Biochemist: A tyrosine stands out on the target's N-terminal loop, beside a helical surface of leucines, methionines and charged residues. The target is a ferritin-like domain-containing protein from a Marinimicrobia bacterium, and the binder is a nanobody.

The target sequence, possibly a single domain, is MSNTNAPTVYTAADATGDYRDMLLRLMTRQLYAETATAEVFGRSIGVAPTWREKHLAAEFALEEAQHSQILCNLLTDLGEDPENLIANRPPAASFWSVDLDN

The starting nanobody is EVQLVESGGGLVQAGGSLRLSCAASGFSIRLSLLTWYRQAPGKEREWVAAILGESNTDYADSVKGRFTISRDNSKNTVYLQMNSLKPEDTAVYYCNVYRLSLDEPAKDYWGQGTQVTVSS

The predicted pose of the binder on its target:
Amino acid sequence: MSNTNAPTVYTAADATGDYRDMLLRLMTRQLYAETATAEVFGRSIGVAPTWREKHLAAEFALEEAQHSQILCNLLTDLGEDPENLIANRPPAASFWSVDLDN
Amino acid sequence: EVQLVESGGGLVQAGGSLRLSCAASGFSIRLSLLTWYRQAPGKEREWVAAILGESNTDYADSVKGRFTISRDNSKNTVYLQMNSLKPEDTAVYYCNVYRLSLDEPAKDYWGQGTQVTVSS
Repeated sequence: MSNTNAPTVYTAADATGDYRDMLLRLMTRQLYAETATAEVFGRSIGVAPTWREKHLAAEFALEEAQHSQILCNLLTDLGEDPENLIANRPPAASFWSVDLDN
Repeated sequence: EVQLVESGGGLVQAGGSLRLSCAASGFSIRLSLLTWYRQAPGKEREWVAAILGESNTDYADSVKGRFTISRDNSKNTVYLQMNSLKPEDTAVYYCNVYRLSLDEPAKDYWGQGTQVTVSS
């Protein structure tokens, strides 16, 4: 019942004001974490001791990269430049330890 | 099918605490933007707390320091711990999930709402 009559309240394209600022903060922090995690799994391929572990690392790296692409698309809709954000990613302490260890 | 079920609302004295739950089924909440909104009678719905991923959170100024959003991946559930409740926190609280996908347009899902009433 509620789904058909509930207003579609917010998409990234419709966000304004304080809500938009919150989305930018959350999505940018998440992009930093997801791209960093993809890089960690990518680097681990070379050092993993068995082919099975190398294969799993590649699968996890791909999963994180796909999540990163979703965030890139949403940030682009909000008027950001995700490639520039990733290139200027801050030290991991601001985002990594919160998301990557969980 | 995607379902969101809120629970935990009720009547509480000012200064008291409540914990709201939003149980999701039909998808993993791991990479979804989950937002708690509230709507008081005669007012527009407003966001109060959001979480994206495990612990990437943000809060509206009016609840910062009093409310805590969290999640339990094993139960596919997100929580809102509300402390130091005030009469102005009285509202219907809604869980919203902004589901992220490469294959389909992003889409919001809403729970039915749970009433929180804070008496003086």

Structural biologist: Numbering runs sequentially along each chain, with no antibody scheme. Every structure and binding change here is a computer prediction, not a measurement. Each candidate is compared with the reference, the best design so far.

Biochemist: The binder's D58, in CDR2, rests against target M22 and L26 and forms a salt bridge with R25. Hypothetically, would D58E make binding worse or better?

Structural biologist: Better, in the prediction, so this becomes the reference. E58 keeps those contacts, lies along target R25 and also pairs with R29. The extra methylene may let the acid fit more comfortably against these arginines.

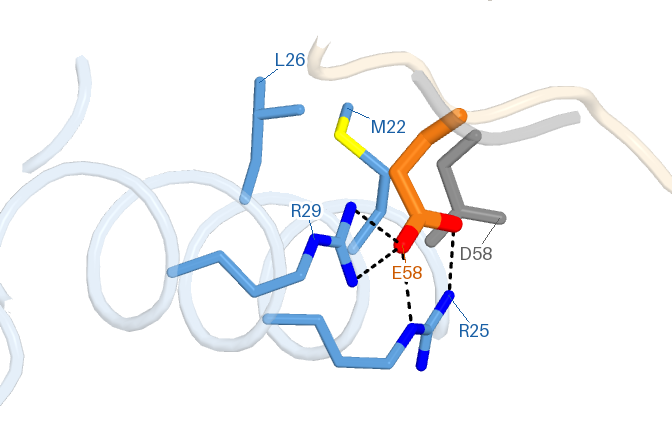
D58E beside target M22, R25, L26 and R29, with the old side chain gray, the new one orange and target residues blue. The close-ups each come from a single predicted structure, whose polar contacts are dashed; a bond that most other predictions lack is treated as absent in the text.

Biochemist: The binder's L33, in CDR1, only grazes target L23, L26 and M27. True or false: L33F weakens predicted binding.

Structural biologist: True, it comes out weaker, and L33 stays. F33 does sit against target M22, L23 and L26, so the contacts don't explain the loss. Perhaps a rigid ring is awkward to accommodate here.

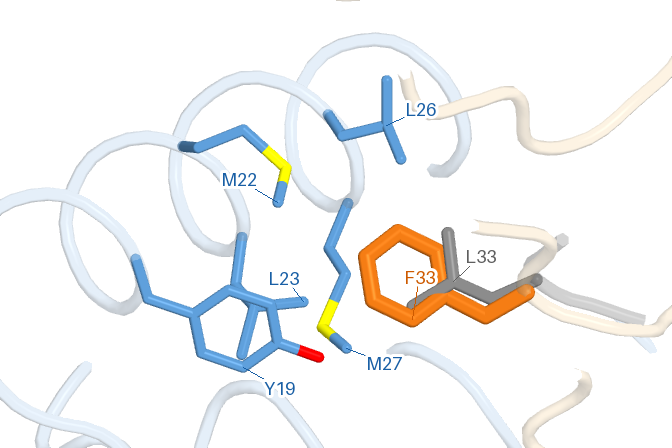
L33F with target Y19, M22, L23, L26 and M27.

Biochemist: Also in CDR1, the binder's L31 leans on target H67. Is predicted binding diminished in the L31F candidate?

Structural biologist: No, it is enhanced, and F31 joins the reference. The ring retains target H67 and reaches I70 and L71, probably covering hydrophobic helix surface that leucine leaves exposed.

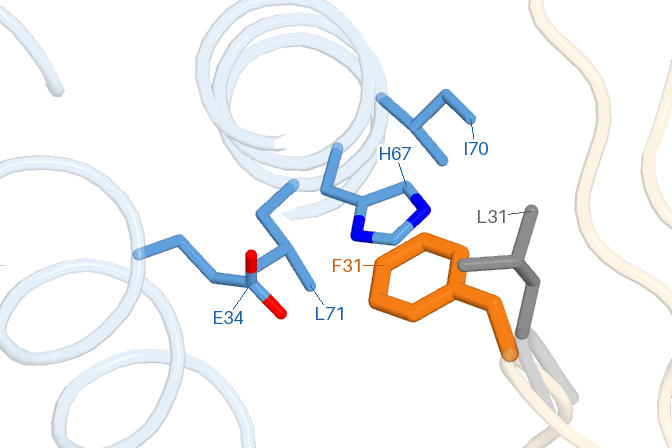
L31F with target E34, H67, I70 and L71.

Biochemist: In CDR3, the binder's L100 touches target I70 and L74. Would L100F be expected to hurt or help?

Structural biologist: Neither, by the model, so the reference stands. F100 meets the same target residues, which suggests that either hydrophobic side chain can cover them.

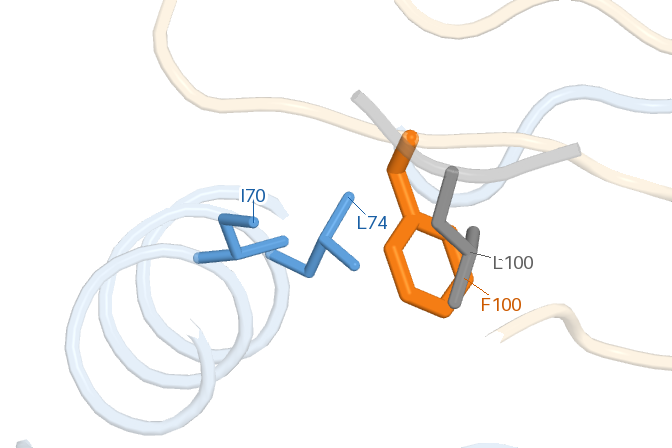
L100F with target I70 and L74.

Biochemist: The next candidate combines F31L, A50M and D108V. The binder's F31 contacts target H67, I70 and L71, A50 in CDR2 meets M22, and D108 in CDR3 brushes P7, T8 and Y10. True or false: predicted binding weakens.

Structural biologist: True, and by a lot, so none is kept. The model finds no convincing bound arrangement to inspect. Giving up F31 plausibly costs something, and methionine may crowd alanine's place, but the changes cannot be separated.

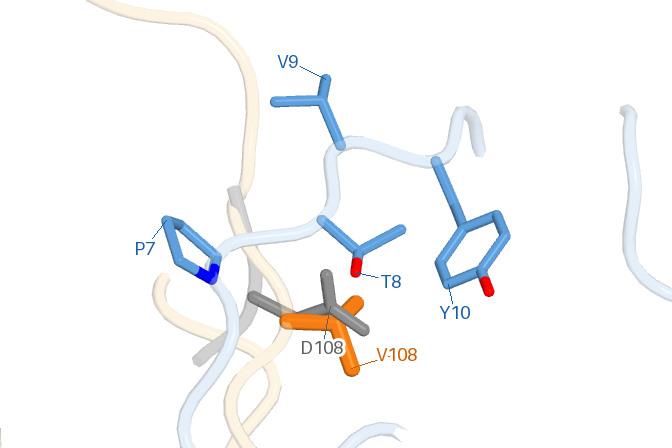
D108V with target P7, T8, V9 and Y10.

Biochemist: The binder's K107, in CDR3, has no consistent target contact. Does K107E diminish modelled binding?

Structural biologist: No, it is essentially undiminished, and the reference stays. E107 finds no lasting partner either, which is presumably why reversing the charge matters so little.

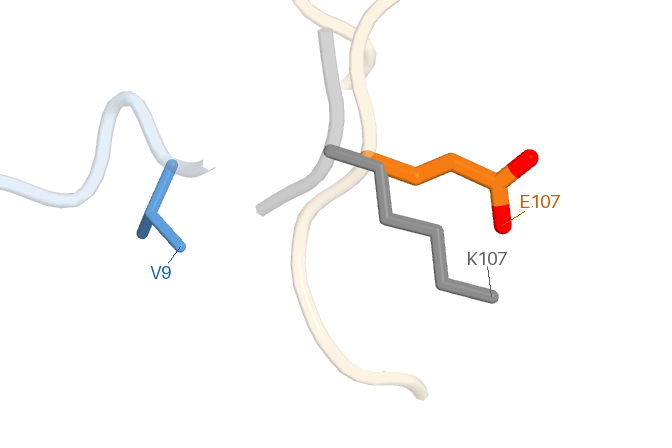
K107E near target V9.

Biochemist: The binder's R30, in CDR1, pairs with target E63 in the starting design but has no stable contact in the current reference. Hypothetically, is R30Y worse or better?

Structural biologist: Neither in predicted binding, so R30 remains. Y30 hydrogen-bonds to target E63 and lies against E63 and H67, while the binder shifts on the target. That movement may offset whatever the new contacts offer.

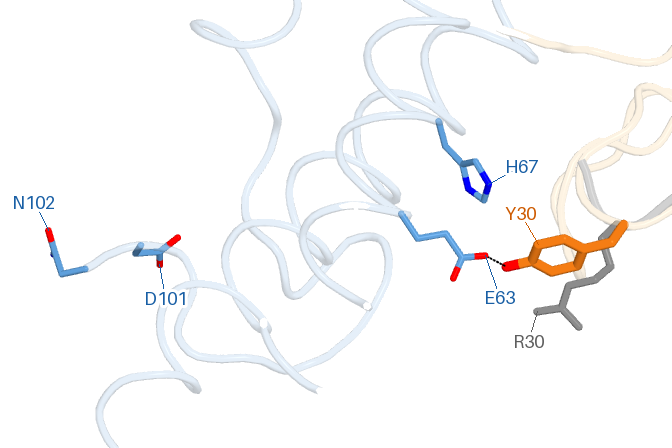
R30Y with target E63, H67, D101 and N102.

Biochemist: Now take L33M, S55A and Y98W together. The binder's L33 skims target Y19, L23, L26 and M27, and S55 in CDR2 skims S97, V98 and D99. Its Y98, in CDR3, rests on target Y10 and hydrogen-bonds to that residue's backbone. True or false: the model expects weaker binding.

Structural biologist: False; it barely moves, and the reference holds. M33 contacts target L23 and L26, A55 has no regular partner, and W98 settles against T11, A12, L23 and M27. The binder repositions too, so it may be trading one fit for an equivalent one.

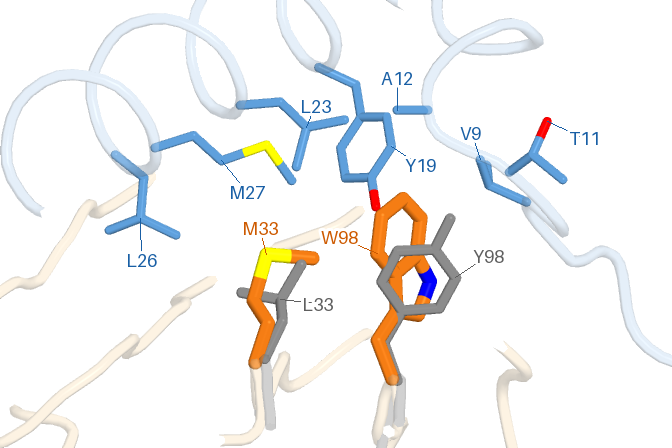
Y98W and L33M with target V9, T11, A12, Y19, L23, L26 and M27.

Biochemist: The binder's L102, in CDR3, lies across target Q66, Q69 and I70. Is predicted binding reduced with L102Y?

Structural biologist: No, it is about level, and leucine stays. Y102 covers the same residues, while the binder's N56 picks up packing against target R29. This partly polar patch seems to accept a ring without rewarding it.

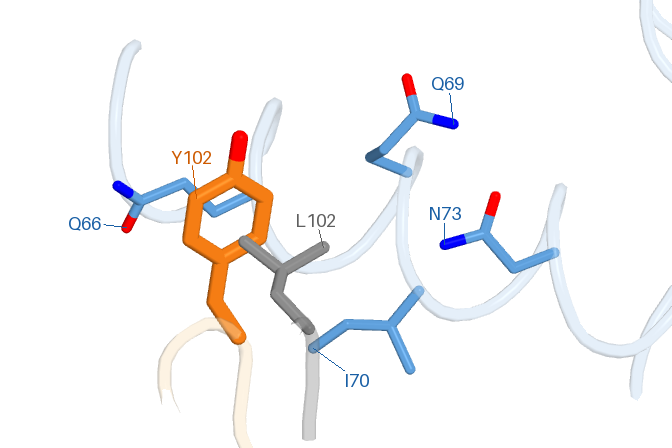
L102Y with target Q66, Q69, I70 and N73.

Biochemist: Consider E58D, Y98L and K107E. The binder's E58 contacts target M22, R25 and L26 and pairs with R25 and R29. Its Y98 has the packing and backbone hydrogen bond with target Y10, and K107 has no firm partner. Would the combination be worse or better?

Structural biologist: Neither, as computed, so the reference is unchanged. D58 loses the packing on target R25 but pairs with both arginines, so reaching R29 cannot alone explain glutamate's earlier advantage. L98 still touches target Y10 without the hydrogen bond, and E107 remains free. Small effects could be cancelling.

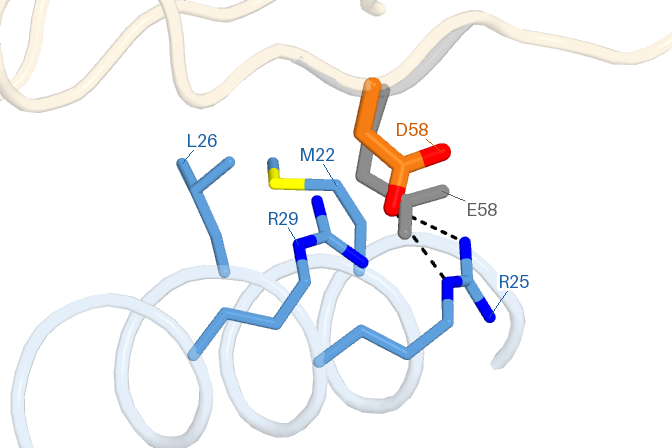
E58D with target M22, R25, L26 and R29.

Biochemist: Another candidate has Y98L, L100F and D108Y, all in CDR3. The binder's Y98 engages target Y10 as before, L100 sits on I70 and L74, and D108 just reaches P7, T8 and Y10. True or false: predicted binding gets weaker.

Structural biologist: False, it gets stronger, and all three changes enter the reference. L98 touches target Y10, and F100 covers I70 and L74. Y108 lies against target Y10, hydrogen-bonds to Y19 and makes a backbone-to-backbone hydrogen bond with T8. The binder's A106 now packs against target Y10 and bonds with it backbone to backbone, while K107 meets P7. CDR3 appears to fasten along the target's loop. D108Y is a tempting explanation, but no candidate isolates it.

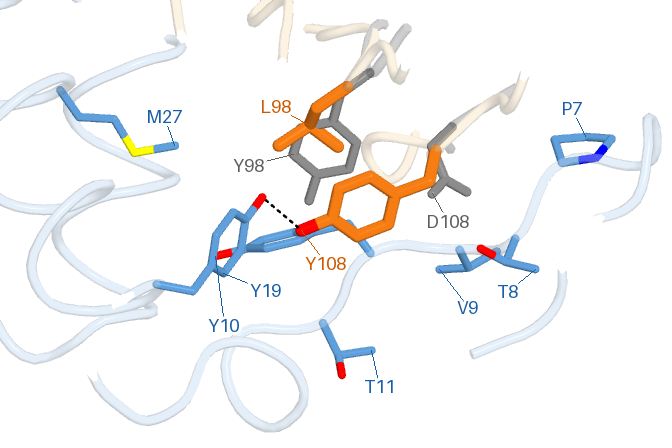
D108Y and Y98L with target P7, T8, V9, Y10, T11, Y19 and M27.

Biochemist: With the binder's K107 now against target P7, does K107Y diminish expected binding?

Structural biologist: No, it is much the same, and lysine stays. Y107 contacts target T8 and V9 instead, and the binder's F100 gains M27. Exchanging one loop contact for another seems to bring little.

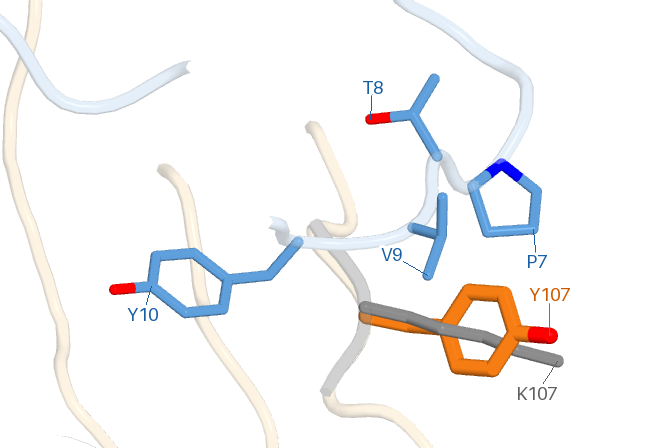
K107Y with target P7, T8, V9 and Y10.

Biochemist: What about L52G, L102G and Y109F? The binder's L52, in CDR2, nestles against target L26, M27 and Q30. Its L102 covers target Q66, Q69 and I70, and Y109 in CDR3 touches P7. Hypothetically, worse or better?

Structural biologist: Far worse in the prediction, and the reference stands. No reliable docking emerges. Glycine removes the leucine side chains and loosens the backbone, a likely cause, though no individual change can be blamed.

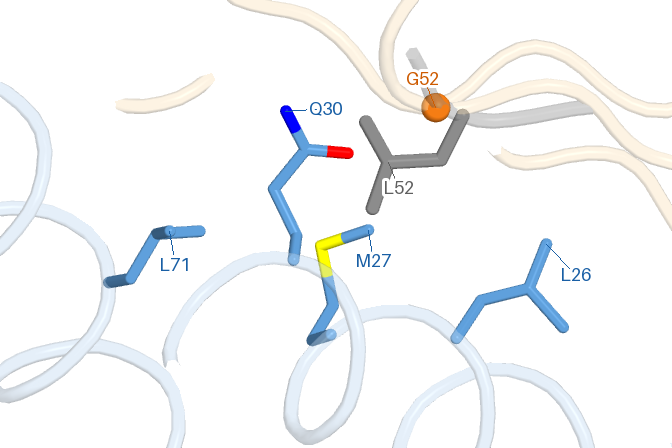
L52G with target L26, M27, Q30 and L71.

Biochemist: Take Y109F alone, at the binder's contact with target P7. True or false: modelled binding weakens.

Structural biologist: False; it hardly shifts, and Y109 is retained. F109 still meets target P7, and the binder's Y108 adds packing against Y19. The hydroxyl looks dispensable, which points to the glycines in the previous candidate.

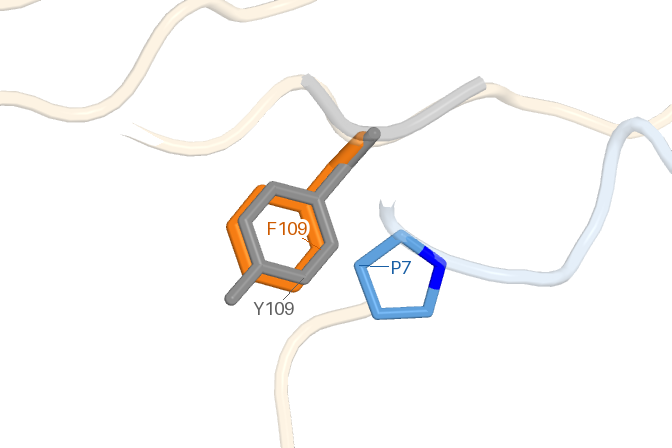
Y109F with target P7.

Biochemist: Next come R30K, L52H and A106V. In this reference the binder's R30 forms a salt bridge with target E63, L52 contacts L26, M27 and Q30, and A106 has its packing and backbone bond with Y10. Is predicted binding diminished?

Structural biologist: Yes, greatly, so none carries forward. The model cannot place this binder with confidence. Polar histidine may suit the greasy patch poorly, or branched valine may disturb the backbone pairing, but neither is tested alone.

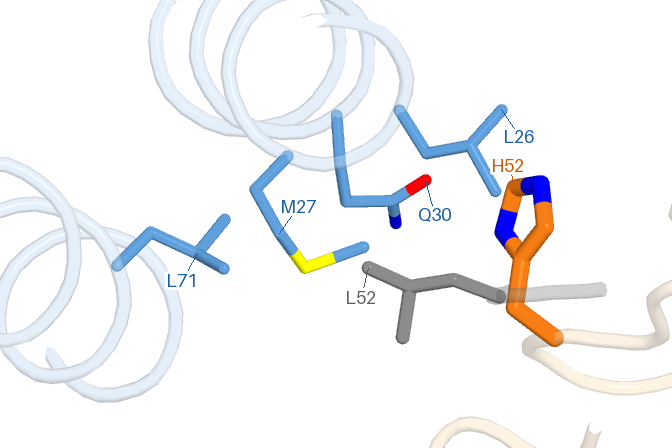
L52H with target L26, M27, Q30 and L71.

Biochemist: Then there is F31Y with A50G and L102F. The binder's F31 sits on target H67, I70 and L71, A50 on M22, and L102 on Q66, Q69 and I70. Would these make binding worse or better?

Structural biologist: Much worse, the model predicts, and the reference stays. Y31 hydrogen-bonds to target E63 and lies against E63 and H67, abandoning I70 and L71. G50 loses target M22 and only grazes L26, while F102 keeps Q66 and I70. New contacts from the binder's L33, F100 and Y108 to target L23, M27 and D14, respectively, do not rescue it. Lost hydrophobic packing at 31 and 50 is a plausible cause, though the blame cannot be divided.

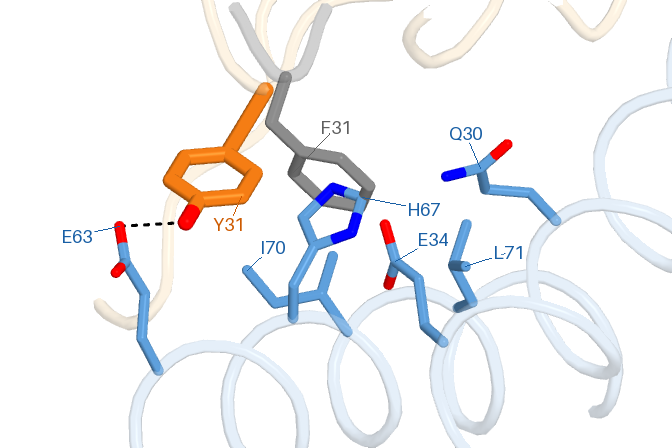
F31Y with target Q30, E34, E63, H67, I70 and L71.

Biochemist: Which design is best overall?

Structural biologist: The one carrying L31F, D58E, Y98L, L100F and D108Y. It is predicted to bind far better than the start, with a confidently modelled interface.

Its sequence is EVQLVESGGGLVQAGGSLRLSCAASGFSIRFSLLTWYRQAPGKEREWVAAILGESNTEYADSVKGRFTISRDNSKNTVYLQMNSLKPEDTAVYYCNVLRFSLDEPAKYYWGQGTQVTVSS

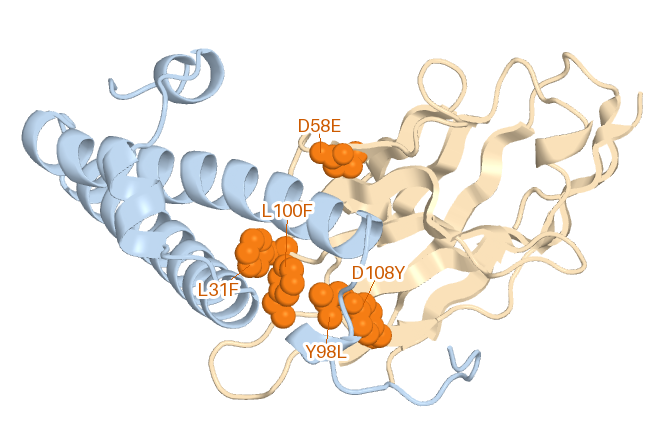
The whole final complex, with the target pale blue, the binder pale orange and side chains that differ from the start as orange spheres.

Biochemist: So what does this target want from a binder?

Structural biologist: The predictions favor hydrophobic cover for its helices: phenylalanine at binder position 31 against target H67, I70 and L71, leucine or phenylalanine at 100 against I70 and L74, and leucine or tyrosine at 102. The best design also keeps W47, A50 and L52 over the target's M22, L26 and M27. At the polar edge, the predictions favor an acid at binder position 58, preferably glutamate, facing target R25 and R29, with N56 and T57 hydrogen-bonding nearby.

Along the target's loop, they favor a CDR3 that pairs backbones with T8 and Y10, as seen with binder A106 and Y108 in the company of L98 and F100. Binder positions 30, 107 and 109 tolerate the single changes tried. The predictions argue against phenylalanine at 33 and, on the less direct evidence of combined changes, against replacing F31, A50 or L52, or cutting L102 back to glycine.